Target: the bacterial UPF0235 protein A2W26_06695.

Target sequence: MCVGVRVSPSSSRVEVRGPYGERLKVALSAPPEDNRANHQLEEVLAEWLDVGREQVGVQAGHASRDKVVAFTGIDQAELRTRLERLLRERQERTGAR

Starting nanobody, numbered sequentially along the chain: QVQLQESGGGLVQPGGSLRLSCSASGSGYFFLLMGWYRQALGKQRELVANILDTGNTDYIDSVKGRFTISRDNAKNMVYLQMNSLKPEDTAVYFCNAPATSDGRPILHFKYWGQGTQVTVSS

Co-folded model of the target and the binder:
């Protein structure tokens, strides 16, 4: 399973910013060079989606802000549910605060 | 349903060239990423090259400078031009194209073709 991601590196916040076309827009604090943004992306997606770090990897777009992230060892329906919750919680947090 | 079909494999001498093609079809699917993997006898399947819908490419080190991935978005085709082929390139080559399972734009399933054999032998 894969998720399309658009990364905003060197941001003051680390957060999901919402849908972006066929991608999930994600702000990262890490700079873009030398896989730093890629490693942070893998770490935060693992945390936000409650999967092991080894279950998440940047599959493509290593040197691009437009990336593809692969997920392994998690059920399709469960991953979809967690993604939908992540996006809902972001929207509710923005609206509530 | 996504259907992938590879073509262009065959037997070639060292130093020769082959061009692999993959046709991707599926009503209502978006192909975020298309790529080529290979599996040699007795080995695990490994990445060869990827190309995003944006045109960005990734290659493994062992094929850089020899292989070129390209895509035709109008035809939903992906190609792998393989030049300067070596016996170590012998493998079954698989097309891979993550696409949405239900038209959902964020979560994409990996779809695989049946594979095409490439044999590099003197």
């Amino acid at each position: 399973m894969c998720v399309g991601v658009r990364v905003s590196p060197s941001s003051s916040r680390v957060e999901v910013r919402g849908p972006y076309g066929e991608r999930l827009k994600v702000a990262l604090s890490a700079p873009p060079e030398d896989n730093r943004a890629n490693h942070q992306l893998e770490e935060v997606l693992a945390e936000w989606l409650d999967v092991g770090r080894e279950q998440v990897g940047v599959q493509a777009g290593h040197a691009s802000r437009d990336k593809v992230v692969a997920f392994t060892g998690i059920d399709q329906a469960e991953l979809r549910t967690r993604l939908e919750r992540l996006l809902r919680e972001r929207q509710e947090r923005t609206g509530a605060r | 349903q996504v259907q992938l079909q590879e073509s262009g494999g065959g037997l070639v001498q060292p130093g020769g060239s082959l061009r692999l093609s993959c046709s991707a079809s599926g009503s209502g699917y978006f192909f975020l990423l298309m790529g080529w993997y290979r599996q040699a006898l007795g080995k695990q399947r490994e990445l060869v090259a990827n190309i995003l819908d944006t045109g960005n490419t990734d290659y493994i080190d062992s094929v850089k400078g020899r292989f070129t991935i390209s895509r035709d978005n109008a035809k939903n085709m992906v190609y792998l031009q393989m030049n300067s082929l070596k016996p170590e390139d012998t493998a079954v080559y698989f097309c891979n194209a993550p696409a949405t399972s239900d038209g959902r734009p964020i979560l994409h399933f990996k779809y695989w073709g049946q594979g095409t054999q490439v044999t590099v032998s003197s």

All structures and binding effects described here are computed, so however plausible, they remain unmeasured predictions.

## Step 1: Position 96

The binder's Asn96, in CDR3, makes no lasting contact with the target. What does lengthening it with Asn96Gln do?

Prediction: Binding is predicted to stay about the same. Gln96 only grazes target Gln59, probably too lightly to matter, and the starting design remains the current lead.

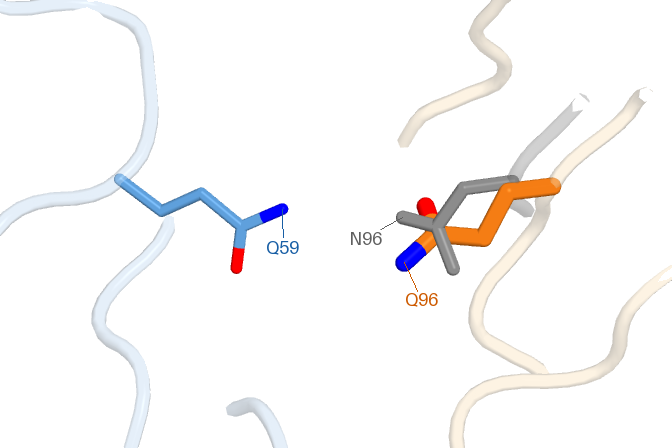
Asn96Gln beside target Gln59, with the old side chain gray, the new one orange and the target blue. The close-ups each come from a single predicted structure, whose polar contacts are dashed; a bond that most other predictions lack is treated as absent in the text.

## Step 2: Position 32

Leu32 in CDR1 rests against target Arg23 and Val68. How does Leu32His fare?

Prediction: The swap is predicted to weaken binding greatly and is dropped. No reliable bound structure emerges, but a polar ring may be a poor substitute for leucine against the nonpolar Val68.

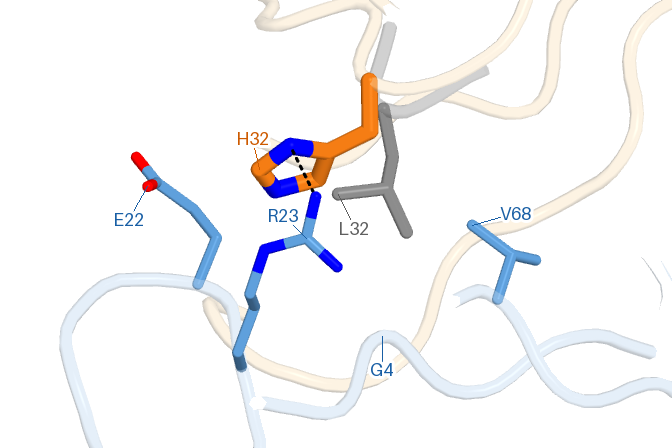
Leu32His with target Gly4, Glu22, Arg23 and Val68.

## Step 3: Position 58

Asp58 in CDR2 hydrogen-bonds to the backbone of target Gly61. What follows from Asp58Glu?

Prediction: This design is predicted to bind far better and becomes the current lead. Glu58 lies along target Ala60, Gly61 and His62, hydrogen-bonding to the backbone of the latter two and to the His62 side chain. The charge is unchanged, so the gain probably comes from the extra methylene's reach.

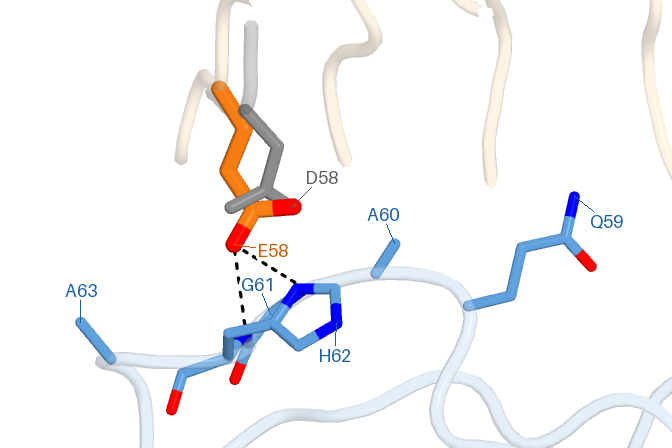
Asp58Glu with target Ala60, Gly61 and His62.

## Step 4: Positions 30, 32, 53 and 96

Binder Phe30 touches target Glu22, Leu32 meets Val68, Asp53 forms a salt bridge with Arg23, and Asn96 grazes Gln59. What does Phe30Leu/Leu32Phe/Asp53Thr/Asn96Asp do?

Prediction: The variant is predicted to bind far worse and is set aside. Its placement on the target is uncertain. Removing the salt-bridging charge is one plausible cause, but the swaps cannot be judged separately.

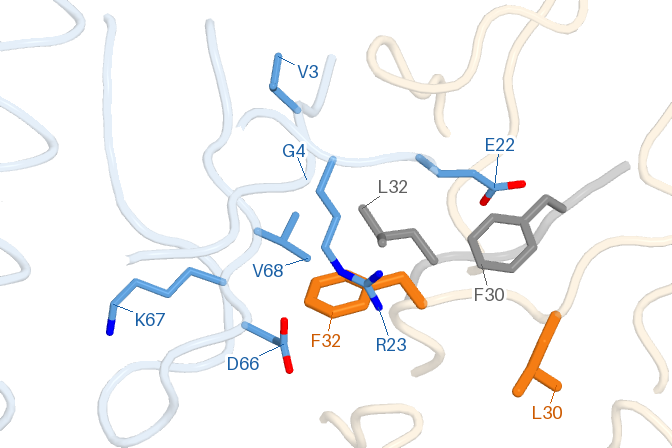
Leu32Phe and Phe30Leu with target Glu22, Arg23 and Val68.

## Step 5: A ring at 58

The binder's Glu58 hydrogen-bonds to target Gly61 and His62. How does Glu58His compare?

Prediction: Histidine is predicted to weaken binding sharply, so glutamate stays. His58 holds no steady contact, presumably because its ring cannot accept hydrogen bonds in the arrangement a carboxylate can.

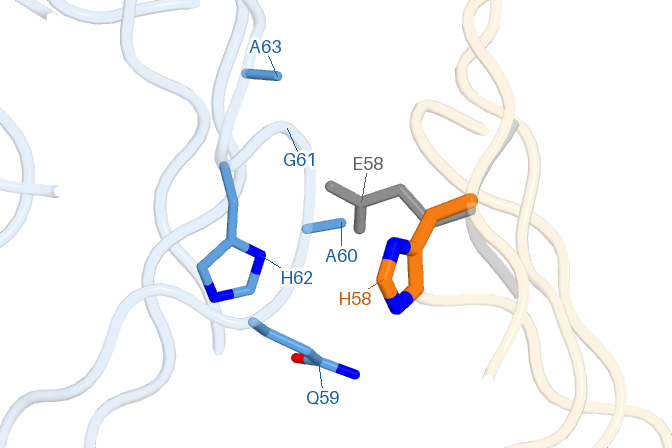
Glu58His with target residues Gln59 through Ala63.

## Step 6: Positions 30, 32, 33 and 53

Binder Phe30 contacts target Glu22, Leu32 contacts Val68, Leu33 covers Gln59, Ala60 and Val68, and Asp53 pairs with Arg23. What comes of Phe30Tyr/Leu32Asp/Leu33Phe/Asp53Gly?

Prediction: Together the swaps are predicted to weaken binding greatly, and none is kept. There is no dependable model of the complex. A charge beside target Val68, crowding at binder position 33 or the missing salt bridge could each contribute.

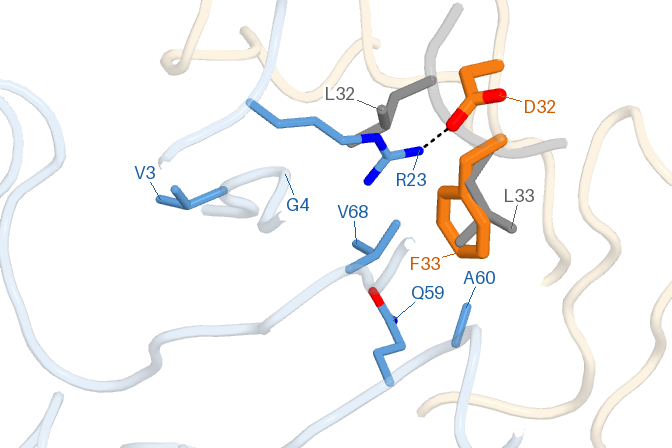
Leu33Phe and Leu32Asp with target Arg23, Gln59, Ala60 and Val68.

## Step 7: A hydroxyl at 58

Binder Glu58 spans target Ala60 to His62. What happens with the small, polar side chain of Glu58Ser?

Prediction: The serine variant is predicted to bind much worse, leaving the current lead in place. Ser58 makes no stable contact and is probably too short to reach the target loop.

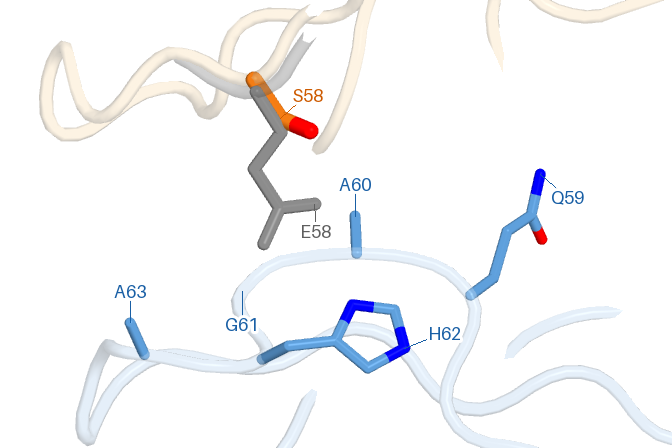
Glu58Ser with target Ala60, Gly61 and His62.

## Step 8: Position 104

Arg104 in CDR3 forms a salt bridge with target Glu84 and sits near the like-charged target Arg80. What is the effect of Arg104Leu?

Prediction: Leucine is predicted to strengthen binding and joins the current lead. It nestles against Arg80, Leu83 and Glu84 on the target helix, while binder Ile106 gains a backbone-to-backbone hydrogen bond with target Gly4. Nonpolar packing and relief from repulsion seem to outweigh the lost salt bridge.

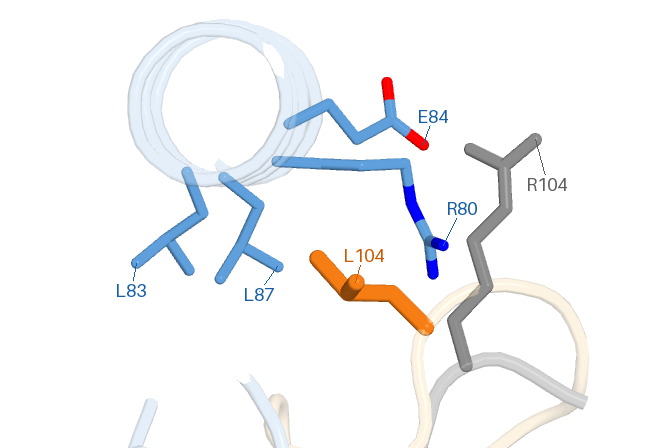
Arg104Leu with target Arg80, Leu83, Glu84 and Leu87.

## Step 9: Positions 30, 98, 109 and 110

Binder Phe30 touches target Glu22, Pro98 touches Cys2, and Phe109 touches Met1 and Gln76. Binder Lys110 lies against target Cys2 and hydrogen-bonds to Gln59. How does Phe30Tyr/Pro98Val/Phe109Leu/Lys110Asp fare?

Prediction: The combination is predicted to bind better, and all four swaps carry forward. Tyr30, Val98 and Leu109 retain target Glu22, Cys2 and Gln76 respectively, while Asp110 only skims the surface. Target Gln59 loses its hydrogen bonds to binder positions 37 and 110. These sparser contacts do not explain the gain, and no single swap can be credited.

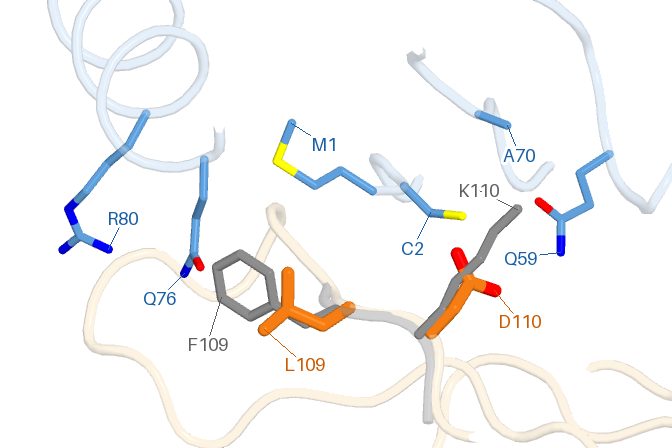
Lys110Asp and Phe109Leu with target Met1, Cys2, Gln59 and Gln76.

## Step 10: Position 50

Asn50 in CDR2 brushes target Gln59 and Ala60. What does Asn50Met bring?

Prediction: Methionine is predicted to weaken binding and is not adopted. It sits more closely against both residues, but contacts shift elsewhere, and binder Asp102 loses its salt bridge with target Arg80. The larger side chain may nudge CDR3 out of position.

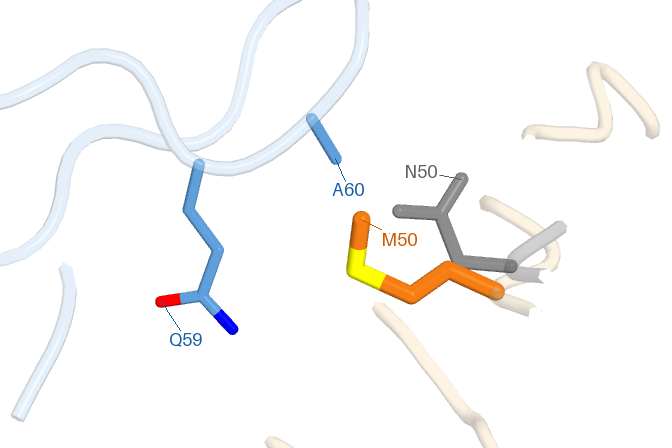
Asn50Met with target Gln59 and Ala60.

## Step 11: Position 30

Binder Tyr30 leans on target Glu22. What happens when Tyr30Phe removes its hydroxyl?

Prediction: Predicted binding is essentially unchanged, and Tyr30 stays. Phenylalanine makes the same contact, suggesting that the hydroxyl contributes little to the gain in step 9.

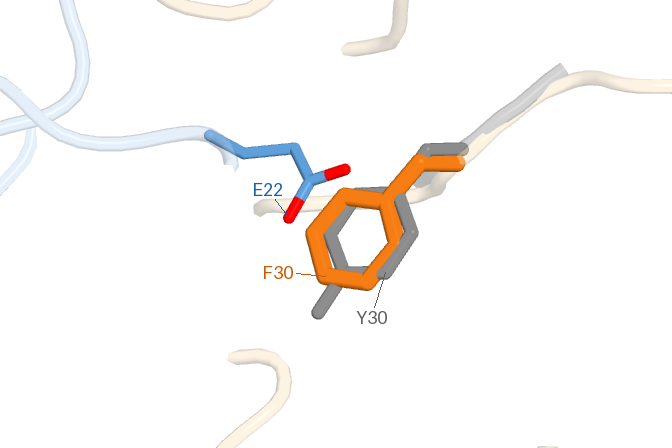
Tyr30Phe with target Glu22.

## Step 12: Positions 33, 58, 102 and 106

Binder Leu33 covers target Gln59, Ala60 and Val68, Glu58 bonds to Gly61 and His62, and Asp102 pairs with Arg80. Binder Ile106 contacts target Val3 and Glu22 through Leu24, with a backbone bond to Gly4. What results from Leu33Val/Glu58Arg/Asp102Glu/Ile106Leu?

Prediction: This design is predicted to bind far worse and is discarded. Val33 keeps only target Val68, Arg58 only a hydrogen bond to His62, and Leu106 only Arg23, while Glu102 has no steady partner. Earlier steps make losing Glu58 a likely cause, though all four positions shed contacts.

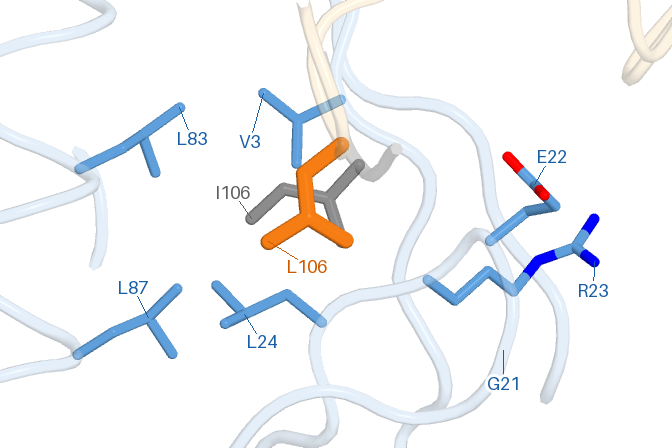
Ile106Leu with target Val3, Glu22, Arg23 and Leu24.

## Step 13: Position 103

Gly103 in CDR3 lightly touches target Arg80. How does Gly103Lys compare?

Prediction: The variant is predicted to bind about as well as the current lead, which stands. Lys103 finds no lasting partner and may simply point into solvent.

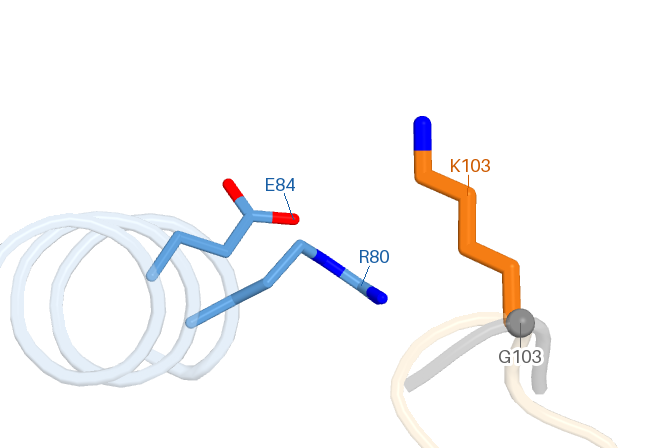
Gly103Lys with target Arg80 and Glu84.

## Step 14: Positions 30, 58, 98 and 104

Binder Tyr30 meets target Glu22, Glu58 spans Ala60 to His62, Val98 meets Cys2, and Leu104 rests on Arg80 and Leu83. What does Tyr30Phe/Glu58Asp/Val98Pro/Leu104Phe do?

Prediction: The set is predicted to weaken binding and is not kept. Phe30 and Pro98 hold the same partners, and Phe104 adds target Glu84 and Leu87, but Asp58 retains only the bond to target Gly61. Given step 3, the shorter acid is the likeliest cost.

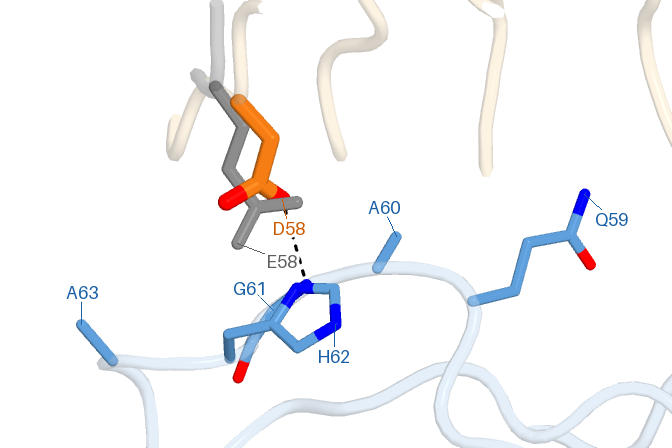
Glu58Asp with target Ala60, Gly61 and His62.

## Step 15: Positions 32, 52, 104 and 105

Binder Leu32 contacts target Val68, Leu52 skims the surface around Ala60 and Asp66, Leu104 contacts Arg80 and Leu83, and Pro105 contacts Glu22. What follows from Leu32Phe/Leu52Met/Leu104Asn/Pro105Val?

Prediction: The result is predicted to bind much worse, so the current lead holds. Phe32 adds target Gly4, Glu22 and Arg23, and Met52 settles on Asp66. However, Asn104 leaves the helix, Val105 makes only glancing contact, and binder Ile106 loses its backbone bond to target Gly4. A loosened CDR3 may be responsible, although no swap is isolated.

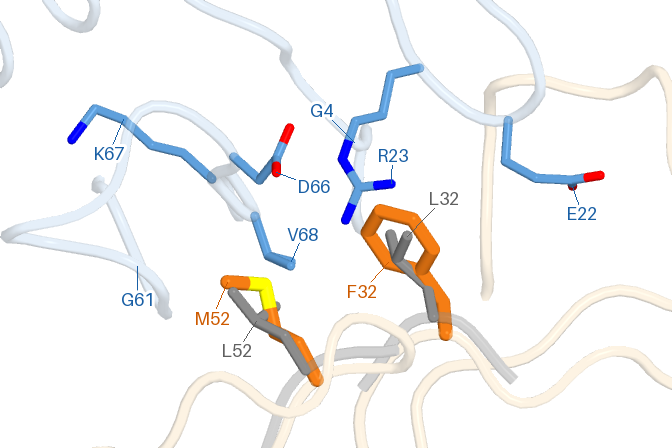
Leu52Met and Leu32Phe with target Gly4, Glu22, Arg23, Asp66 and Val68.

## Step 16: Positions 30, 58, 98 and 109

Binder Tyr30 touches target Glu22, Glu58 holds Gly61 and His62, Val98 touches Cys2, and Leu109 rests on Gln76. How does Tyr30Phe/Glu58Asp/Val98Pro/Leu109Asp fare?

Prediction: These swaps are predicted to weaken binding greatly and are dropped. Phe30 and Pro98 keep their partners, but Asp58 merely grazes target His62, as Asp109 does Gln76. Lost packing at 109 may compound the cost of shortening Glu58.

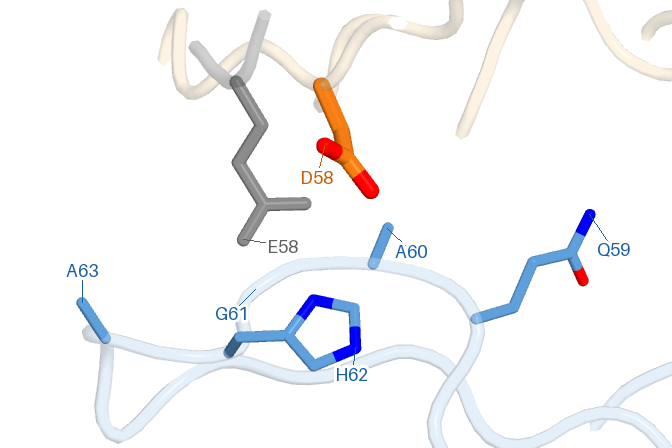
Glu58Asp with target residues Gln59 through Ala63.

## What this target wants

The best design overall carries Phe30Tyr/Asp58Glu/Pro98Val/Arg104Leu/Phe109Leu/Lys110Asp and is predicted to bind far better than the start.

Final sequence: QVQLQESGGGLVQPGGSLRLSCSASGSGYYFLLMGWYRQALGKQRELVANILDTGNTEYIDSVKGRFTISRDNAKNMVYLQMNSLKPEDTAVYFCNAVATSDGLPILHLDYWGQGTQVTVSS

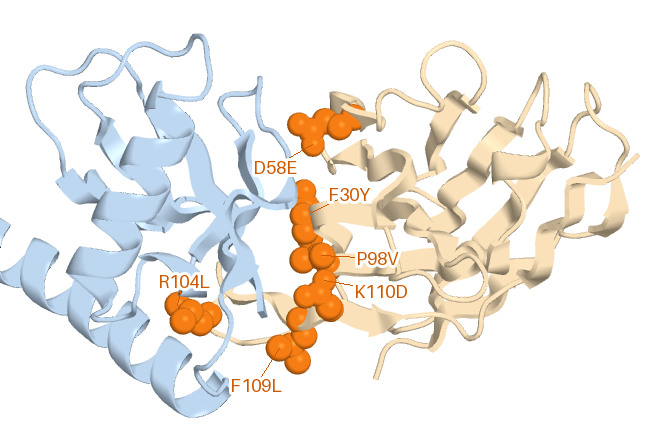
The final complex, with the target pale blue, the binder pale orange and side chains that differ from the start as orange spheres.

The predictions most clearly favor glutamate at binder position 58, an acid long enough to hydrogen-bond with target Gly61 and His62. They also favor a nonpolar residue such as leucine at 104, against target Arg80 and Leu83, and leucine at 32, against target Val68.

The modelled interface also rests on binder Leu33 over target Ala60 and Val68, binder Leu107 and Leu109 along the helix, and backbone bonds from binder Ile106 and His108 to target Gly4 and Cys2. Binder Asp53 and Asp102 pair with target Arg23 and Arg80. None of these is swapped alone, so their individual worth is uncertain.

Phenylalanine or tyrosine serves at 30, and Asn96Gln and Gly103Lys make little predicted difference. The predictions disfavor aspartate, serine or histidine at 58, histidine at 32, methionine at 50, and arginine at 104 beside target Arg80.